# Nanobody variants against putative regulatory protein HPQ03_16430

The target was putative regulatory protein HPQ03_16430.

Target sequence: MEQNLLSIGFGSTVVADRVVAIVSPNSAPMKRLKDEAKKDKRLIDATHGRRTRAIIIMDSNHIVLSAIQAETVSQRYSTL

Starting nanobody, numbered sequentially along the chain: DVQLVESGGGLVQAGGSLRLSCAASGFTSRIFLMYWGRQAPGKGREWVSGIIVAGGYTYYASSVKGRFTISRDNAKNTLYLQMNNLKPEDTALYYCATVLRNSSTGYVDGEYWGQGTQVTVSS

The predicted pose of the binder on its target:
């Protein structure tokens, strides 16, 4: 069985089948979801200290932050 | 596209309760997030409460937590907001919104808003 991994920068990957949405961090509703995930300890920071350029929402309600631009992450997603 | 129709607003005295409904129709299978926002006269839009469709996870603004409960009827594609212990500062136009995703790319590619339903809380 082959699982597709989505690269999100700095050697980090997520299981593509578990991705719910890929979002730009500029949206007010998405900023709210990020803040709530941090409060609940469901935030996974994969930016390595760089600016967040994408918010990746997982089907477990974890929020994964990437320094790779959301459009680029979604292009990678669509090619899997 | 998605069409949203809110209902359930009205005039209520402080301490009272209201239940808002938002009926969604159209391309509802693409809905990733549904939420309630509100706008009081002379103020900007404020996010109130949201629900992520896949898994039913809910979120609340601190100003309403413990008083408001969001829920969704998946079969009817209807979003609800139960508002208890209402206060005059809850007076606002309450609107429902949806965020859609493209299933092929995972990217969020649309946001749709209803026209809103007025909630007025008198002291």
């Amino acid at each position: 069985m082959e699982q597709n991994l989505l690269s999100i920068g700095f050697g980090s990957t997520v299981v593509a089948d578990r991705v719910v949405a890929i979002v730009s961090p500029n949206s007010a509703p998405m900023k709210r979801l990020k803040d709530e995930a941090k409060k609940d300890k469901r935030l996974i920071d994969a930016t390595h200290g760089r600016r967040t350029r994408a918010i990746i929402i997982m089907d477990s309600n974890h929020i994964v932050l990437s320094a790779i631009q959301a459009e680029t992450v979604s292009q990678r997603y669509s090619t899997l | 596209d998605v069409q949203l129709v809110e209902s359930g607003g009205g005039l209520v005295q402080a301490g009272g309760s209201l239940r808002l409904s938002c009926a969604a129709s159209g391309f509802t299978s693409r809905i990733f997030l549904m939420y309630w926002g509100r706008q009081a006269p002379g103020k900007g839009r404020e996010w109130v409460s949201g629900i992520i469709v896949a898994g039913g996870y809910t979120y609340y603004a601190s100003s309403v937590k413990g008083r408001f409960t969001i829920s969704r009827d998946n079969a009817k594609n209807t979003l609800y907001l139960q508002m208890n212990n209402l206060k005059p500062e809850d007076t606002a136009l309450y609107y429902c919104a949806t965020v859609l995703r493209n299933s092929s790319t995972g990217y969020v590619d649309g946001e749709y808003w209803g026209q809103g339903t007025q909630v007025t809380v008198s002291s």

Every structure and binding outcome described here was predicted by computation, and none was measured.

## Round 1: Y107->K

Replacing Y107 in the binder's CDR3 with lysine reduced predicted binding. The tyrosine had rested against target A70, E71 and S74 and hydrogen-bonded to E71. Lysine might have paired with that glutamate, but the variant could not be placed reliably, suggesting that charge was a poor substitute for the ring's contact with this helix.

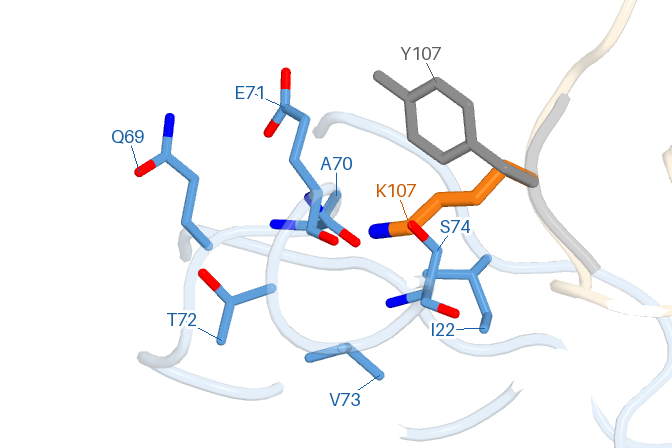
Y107->K overlaid on the parent's pose near target A70, E71 and S74, with the old side chain gray, the new one orange and target residues blue. Here and below, any dashes link polar atoms that lie close in one sampled model; some don't hold up in repeat predictions, and the text doesn't count them.

## Round 2: R101->G

The CDR3 replacement R101->G underperformed the parent in silico. Arginine had lain against target V20 and hydrogen-bonded to its backbone, whereas the glycine variant had no dependable pose. Removing the side chain probably cost an anchor and may also have loosened the loop.

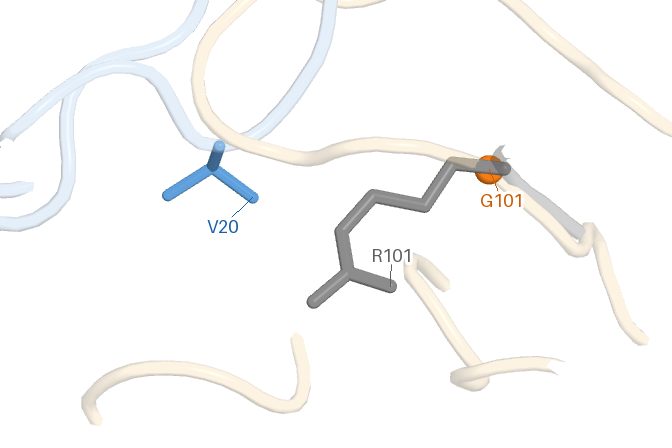
R101->G overlaid on the parent's pose beside target V20.

## Round 3: Y107->L

With Y107->L in CDR3, predicted affinity increased, and the variant became the parent. Leucine gave up the hydrogen bond to target E71, kept contact with A70 and S74, and reached I22. Binder T105 also gained a backbone hydrogen bond to target S74. Taken with the lysine result, this suggested that nonpolar fit mattered more here than a polar link to E71.

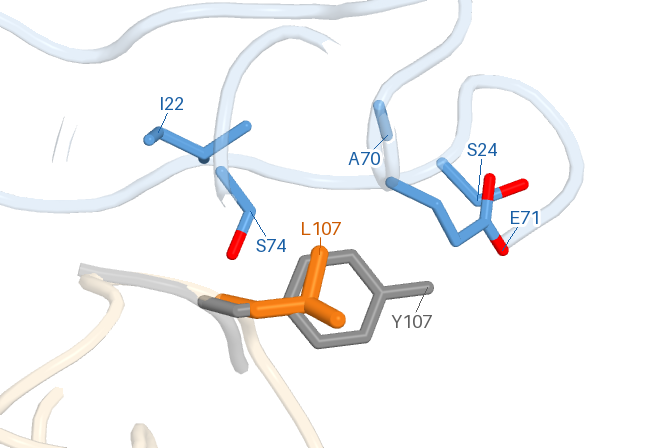
Y107->L among target I22, A70, E71 and S74.

## Round 4: V99->L

Predicted binding was greatly improved by V99->L in CDR3, which was carried forward. Valine had made no consistent target contact, while the longer leucine just grazed target P29 and M30. The backbone hydrogen bond from binder T105 to target S74 disappeared. Leucine may have filled a small gap, though such light contact did not explain the size of the gain.

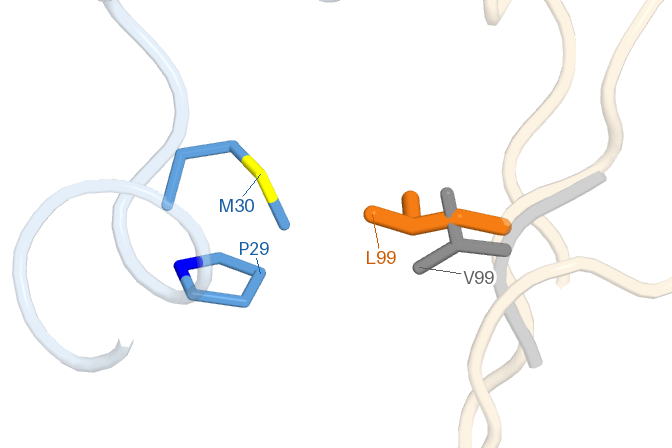
V99->L beside target P29 and M30.

## Round 5: I52->R

In CDR2, I52->R sharply decreased predicted affinity. Isoleucine had made a hydrophobic contact with target L33, and with arginine no convincing complex emerged. A long, charged side chain was probably hard to accommodate against that nonpolar helix surface.

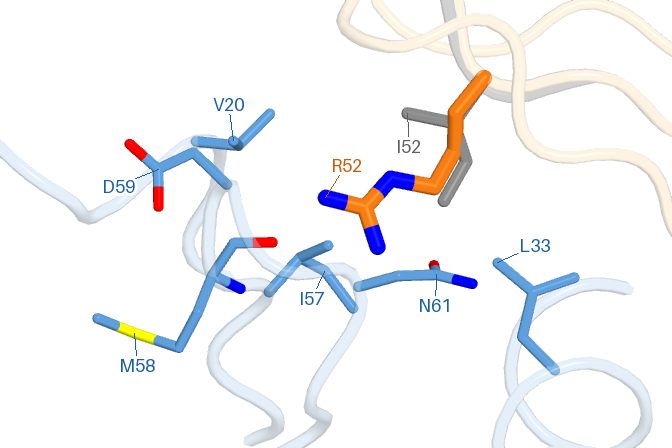
I52->R overlaid on the parent's pose near target V20, L33, D59 and N61.

## Round 6: T105->Y

The T105->Y variant, altered in CDR3, underperformed by a wide margin in silico. Threonine had only brushed target I22, S74, Y77 and S78, yet tyrosine left the binding mode uncertain. A lightly engaged position may still have little room for an aromatic ring.

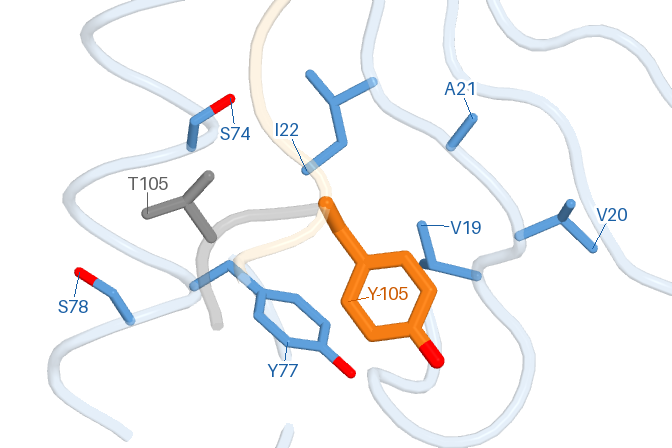
T105->Y with target I22, S74, Y77 and S78.

## Round 7: L99->F

Predicted affinity decreased steeply with L99->F in CDR3. Phenylalanine pressed more fully against target P29 and M30 than leucine had, but binder F32 lost its own contact with M30. The ring may have crowded out that neighbor, making leucine the best compromise between a short valine and a bulky phenylalanine.

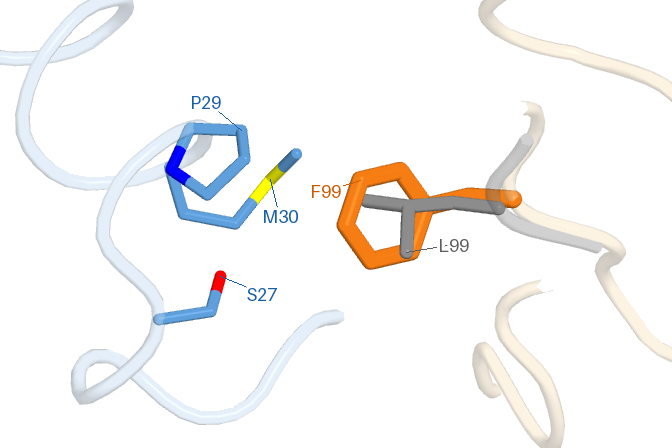
L99->F near target S27, P29 and M30.

## Round 8: L33->Y

Exchanging the binder's L33 in CDR1 for tyrosine left predicted binding essentially unchanged, and the parent was retained. Leucine had touched target P29, whereas tyrosine met target M30 and L33. Binder L99 gained contact with target M30, while framework W47 lost target P29, so gains and losses plausibly canceled.

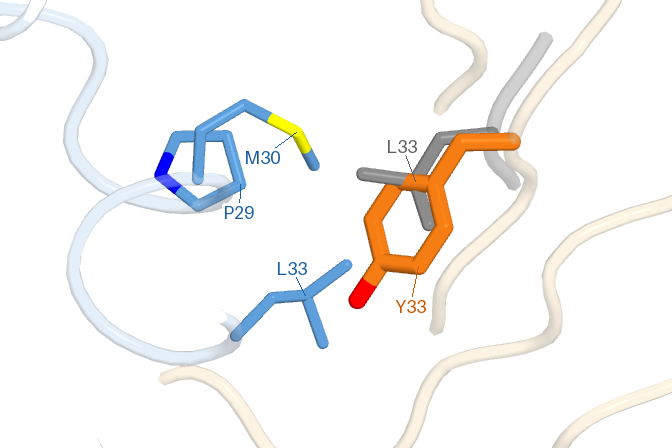
Binder L33->Y against target P29, M30 and L33.

## Round 9: G106->L

G106->L in CDR3 outperformed the parent in silico and took its place. Glycine had offered only a main-chain hydrogen bond to the backbone of target I22. Leucine preserved it and added contacts with target V19, I22 and Y77, while binder T105 settled against target S74. The gain most likely came from covering a hydrophobic patch without disturbing the backbone pairing.

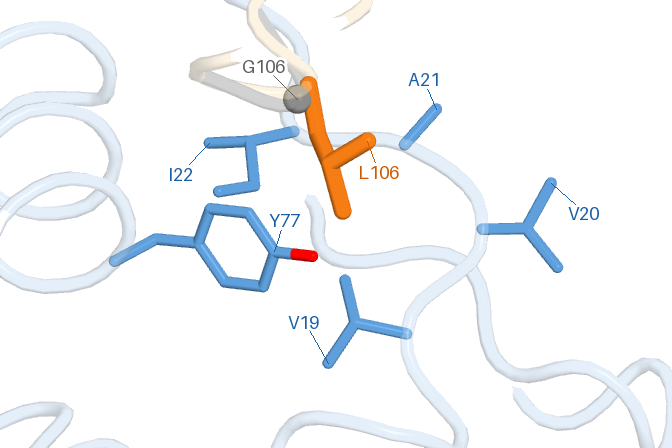
G106->L among target V19, I22 and Y77.

## Round 10: Y35->K

Predicted binding was reduced when Y35 in CDR1 became lysine. The tyrosine had leaned on target P29, while lysine formed a salt bridge with target E36 and sat near the like charge of R32. The pose shifted: binder W47 traded target P29 and R32 for E36, binder I52 picked up target V20 and N61, and binder F32 lost target M30. The new contacts apparently did not repay the repulsion and lost packing.

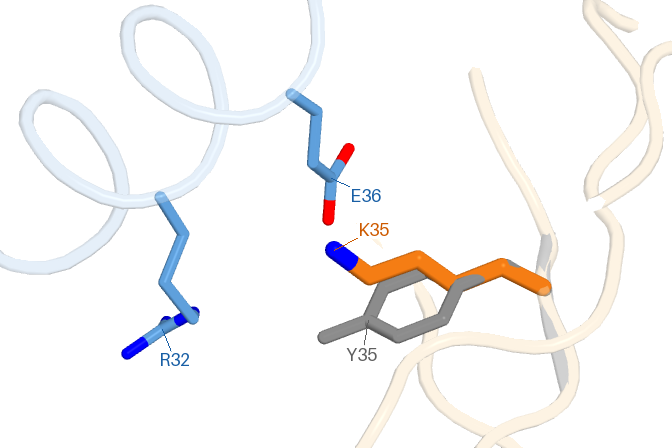
Y35->K near target R32 and E36, with the parent binder overlaid on the new pose.

## Round 11: Y57->N

The CDR2 replacement Y57->N decreased predicted affinity. In the parent, tyrosine hydrogen-bonded to the backbone of target D59 and lay along S60 and N61. Asparagine kept only N61, presumably being too short to span the target loop. A new contact between binder R101 and target A21 did not compensate.

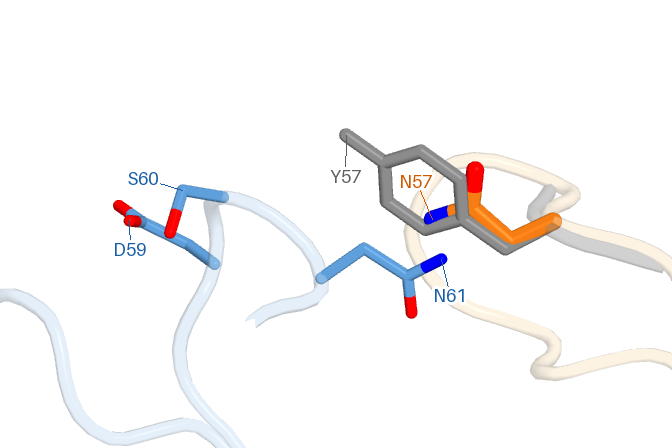
Y57->N beside target D59, S60 and N61.

## Round 12: T105->S

After T105->S in CDR3, predicted binding was about the same, so threonine stayed. Its contact with target S74 gave way to serine's glancing contacts with I22, S74, Y77 and S78. The threonine methyl group therefore seemed to contribute little.

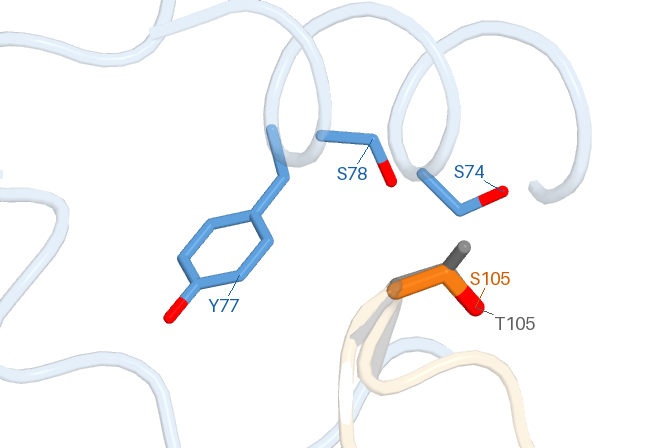
T105->S near target S74, Y77 and S78.

## Round 13: Y57->T

Threonine in place of Y57 in CDR2 underperformed in silico. It hydrogen-bonded to target N61 but lost the tyrosine's hold on D59 and S60. Binder F32 also parted from target M30, and binder T105 from target S74. As with asparagine, a small polar residue appeared unable to replace the ring's reach.

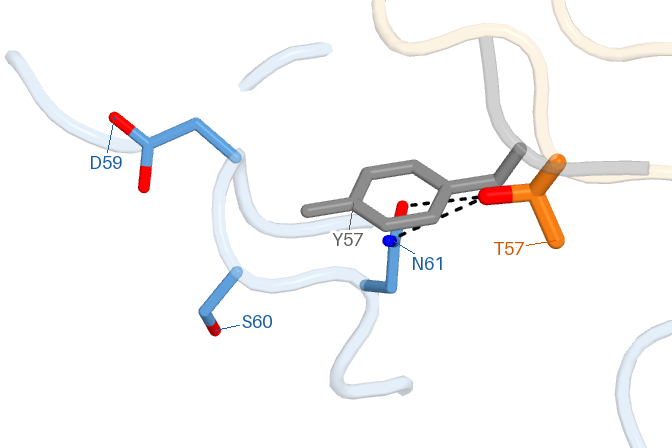
Y57->T beside target D59, S60 and N61.

## Round 14: Y59->M

Predicted affinity decreased with Y59->M in CDR2. Methionine maintained the tyrosine's contacts with target L33 and E36 but lacked its hydrogen bond to N61, and binder W47 lost target P29. This pointed to a role for the hydroxyl, or for the rigid ring that positioned it.

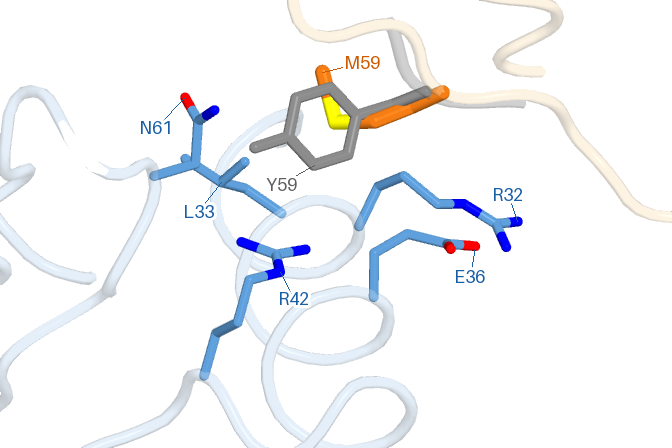
Y59->M among target L33, E36 and N61.

## Round 15: T105->Y

Tried again on the parent that now carried L106, the CDR3 replacement T105->Y greatly reduced predicted binding. This time the tyrosine was modeled against target S78, in place of threonine's contact with S74. That exchange alone hardly explained so large a loss, but the results in both backgrounds suggested that bulk was unwelcome here.

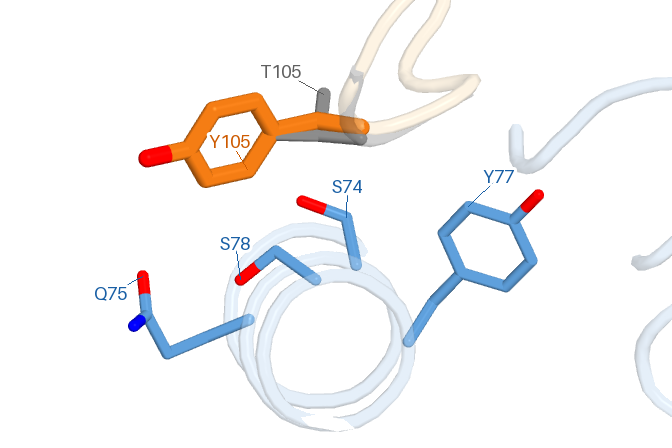
T105->Y near target S74, Q75, Y77 and S78.

## Round 16: Y59->L

Y59->L in CDR2 reduced predicted binding. Leucine still met target L33 and E36 but could not hydrogen-bond to N61. Elsewhere, binder R101 gained target A21 and binder T105 lost target S74. Together with methionine, this implied that hydrophobic contact supplied only part of the tyrosine's value.

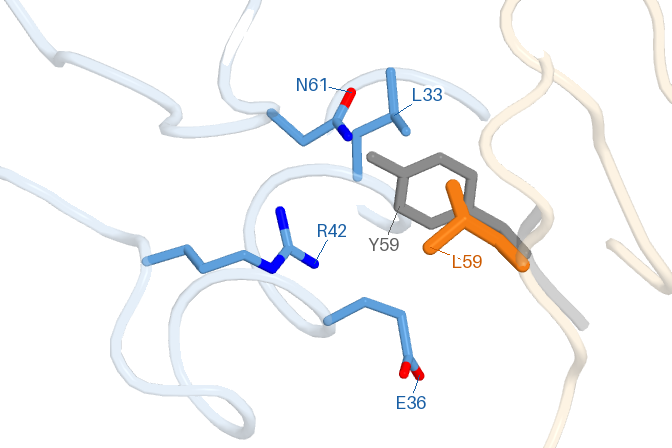
Y59->L among target L33, E36, R42 and N61.

## Round 17: F32->Y

Adding a hydroxyl through F32->Y in CDR1 caused a large decrease in predicted affinity. Phenylalanine had nestled among target V20, A21, M30 and I57, and tyrosine retained only V20 and A21. Binder R101 again gained target A21, while binder T105 lost target S74. The nonpolar pocket probably offered the hydroxyl neither space nor a partner.

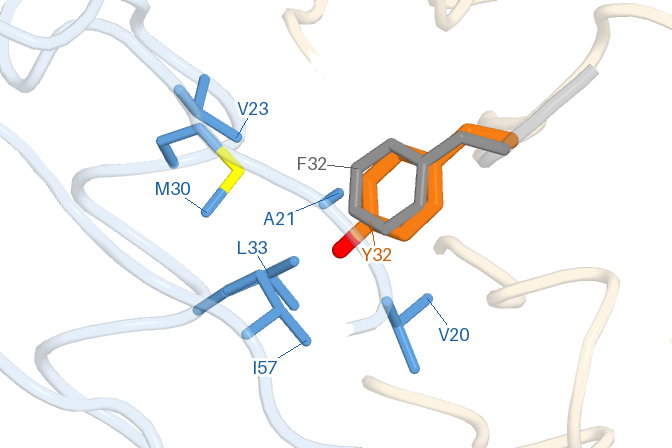
F32->Y among target V20, A21, M30 and I57.

## Round 18: V108->W

With V108->W in CDR3, the variant heavily underperformed the parent in silico. Tryptophan kept both valine's backbone pairing with target I22 and its contact with V23. However, binder F32 traded target M30 for V23, and binder T105 swapped its packing against target S74 for a backbone hydrogen bond. The large indole may have distorted the surrounding fit.

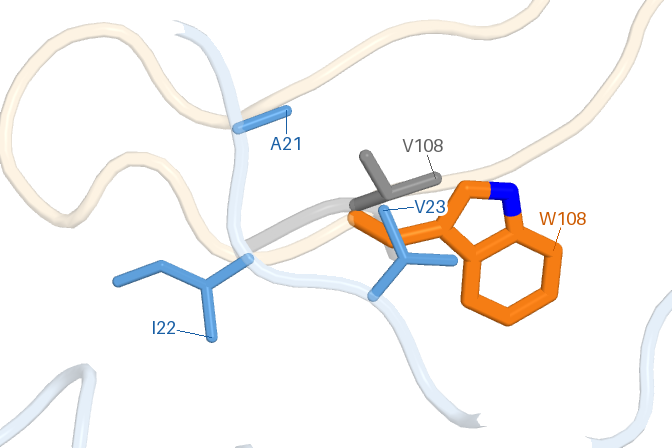
V108->W beside target A21, I22 and V23.

## The best design and what the target wants

The best design was the parent from round 9, which combined V99->L, G106->L and Y107->L. Its predicted binding was greatly improved over the start, and its interface was modeled with confidence.

Final sequence: DVQLVESGGGLVQAGGSLRLSCAASGFTSRIFLMYWGRQAPGKGREWVSGIIVAGGYTYYASSVKGRFTISRDNAKNTLYLQMNNLKPEDTALYYCATLLRNSSTLLVDGEYWGQGTQVTVSS

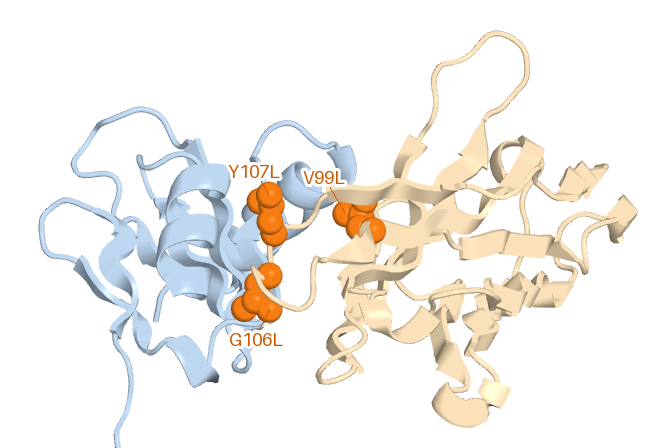
The final complex, with the target pale blue, the binder pale orange and side chains that differ from the start shown as orange spheres.

The predictions favored a CDR3 that paired its backbone with target I22 through positions 106 and 108 and surrounded that pairing with medium-sized aliphatic side chains. Leucine suited 106, against target V19, I22 and Y77, and also 107, between target I22 and the helix bearing A70 and S74. Valine was preferred to tryptophan at 108, and leucine was the best size tried at 99, beside target P29. Position 105 accepted a small threonine or serine, while arginine at 101 supplied a hydrogen bond to the target V20 backbone.

Outside CDR3, the models favored phenylalanine at binder position 32 in the pocket formed by target V20, A21, M30 and I57, and nonpolar isoleucine at 52 against target L33. Tyrosine was preferred at 35 against target P29, and at 57 and 59, where it combined packing with hydrogen bonds to the target D59 backbone and N61, respectively. Framework W47 contacted target P29 and R32, and framework K65 formed a salt bridge with target E36, although neither was varied.

The predictions disfavored new positive charges at binder positions 35, 52 and 107, aromatic bulk at 99, 105 and 108, a hydroxyl on F32, glycine at 101, and smaller substitutes for Y57 and Y59.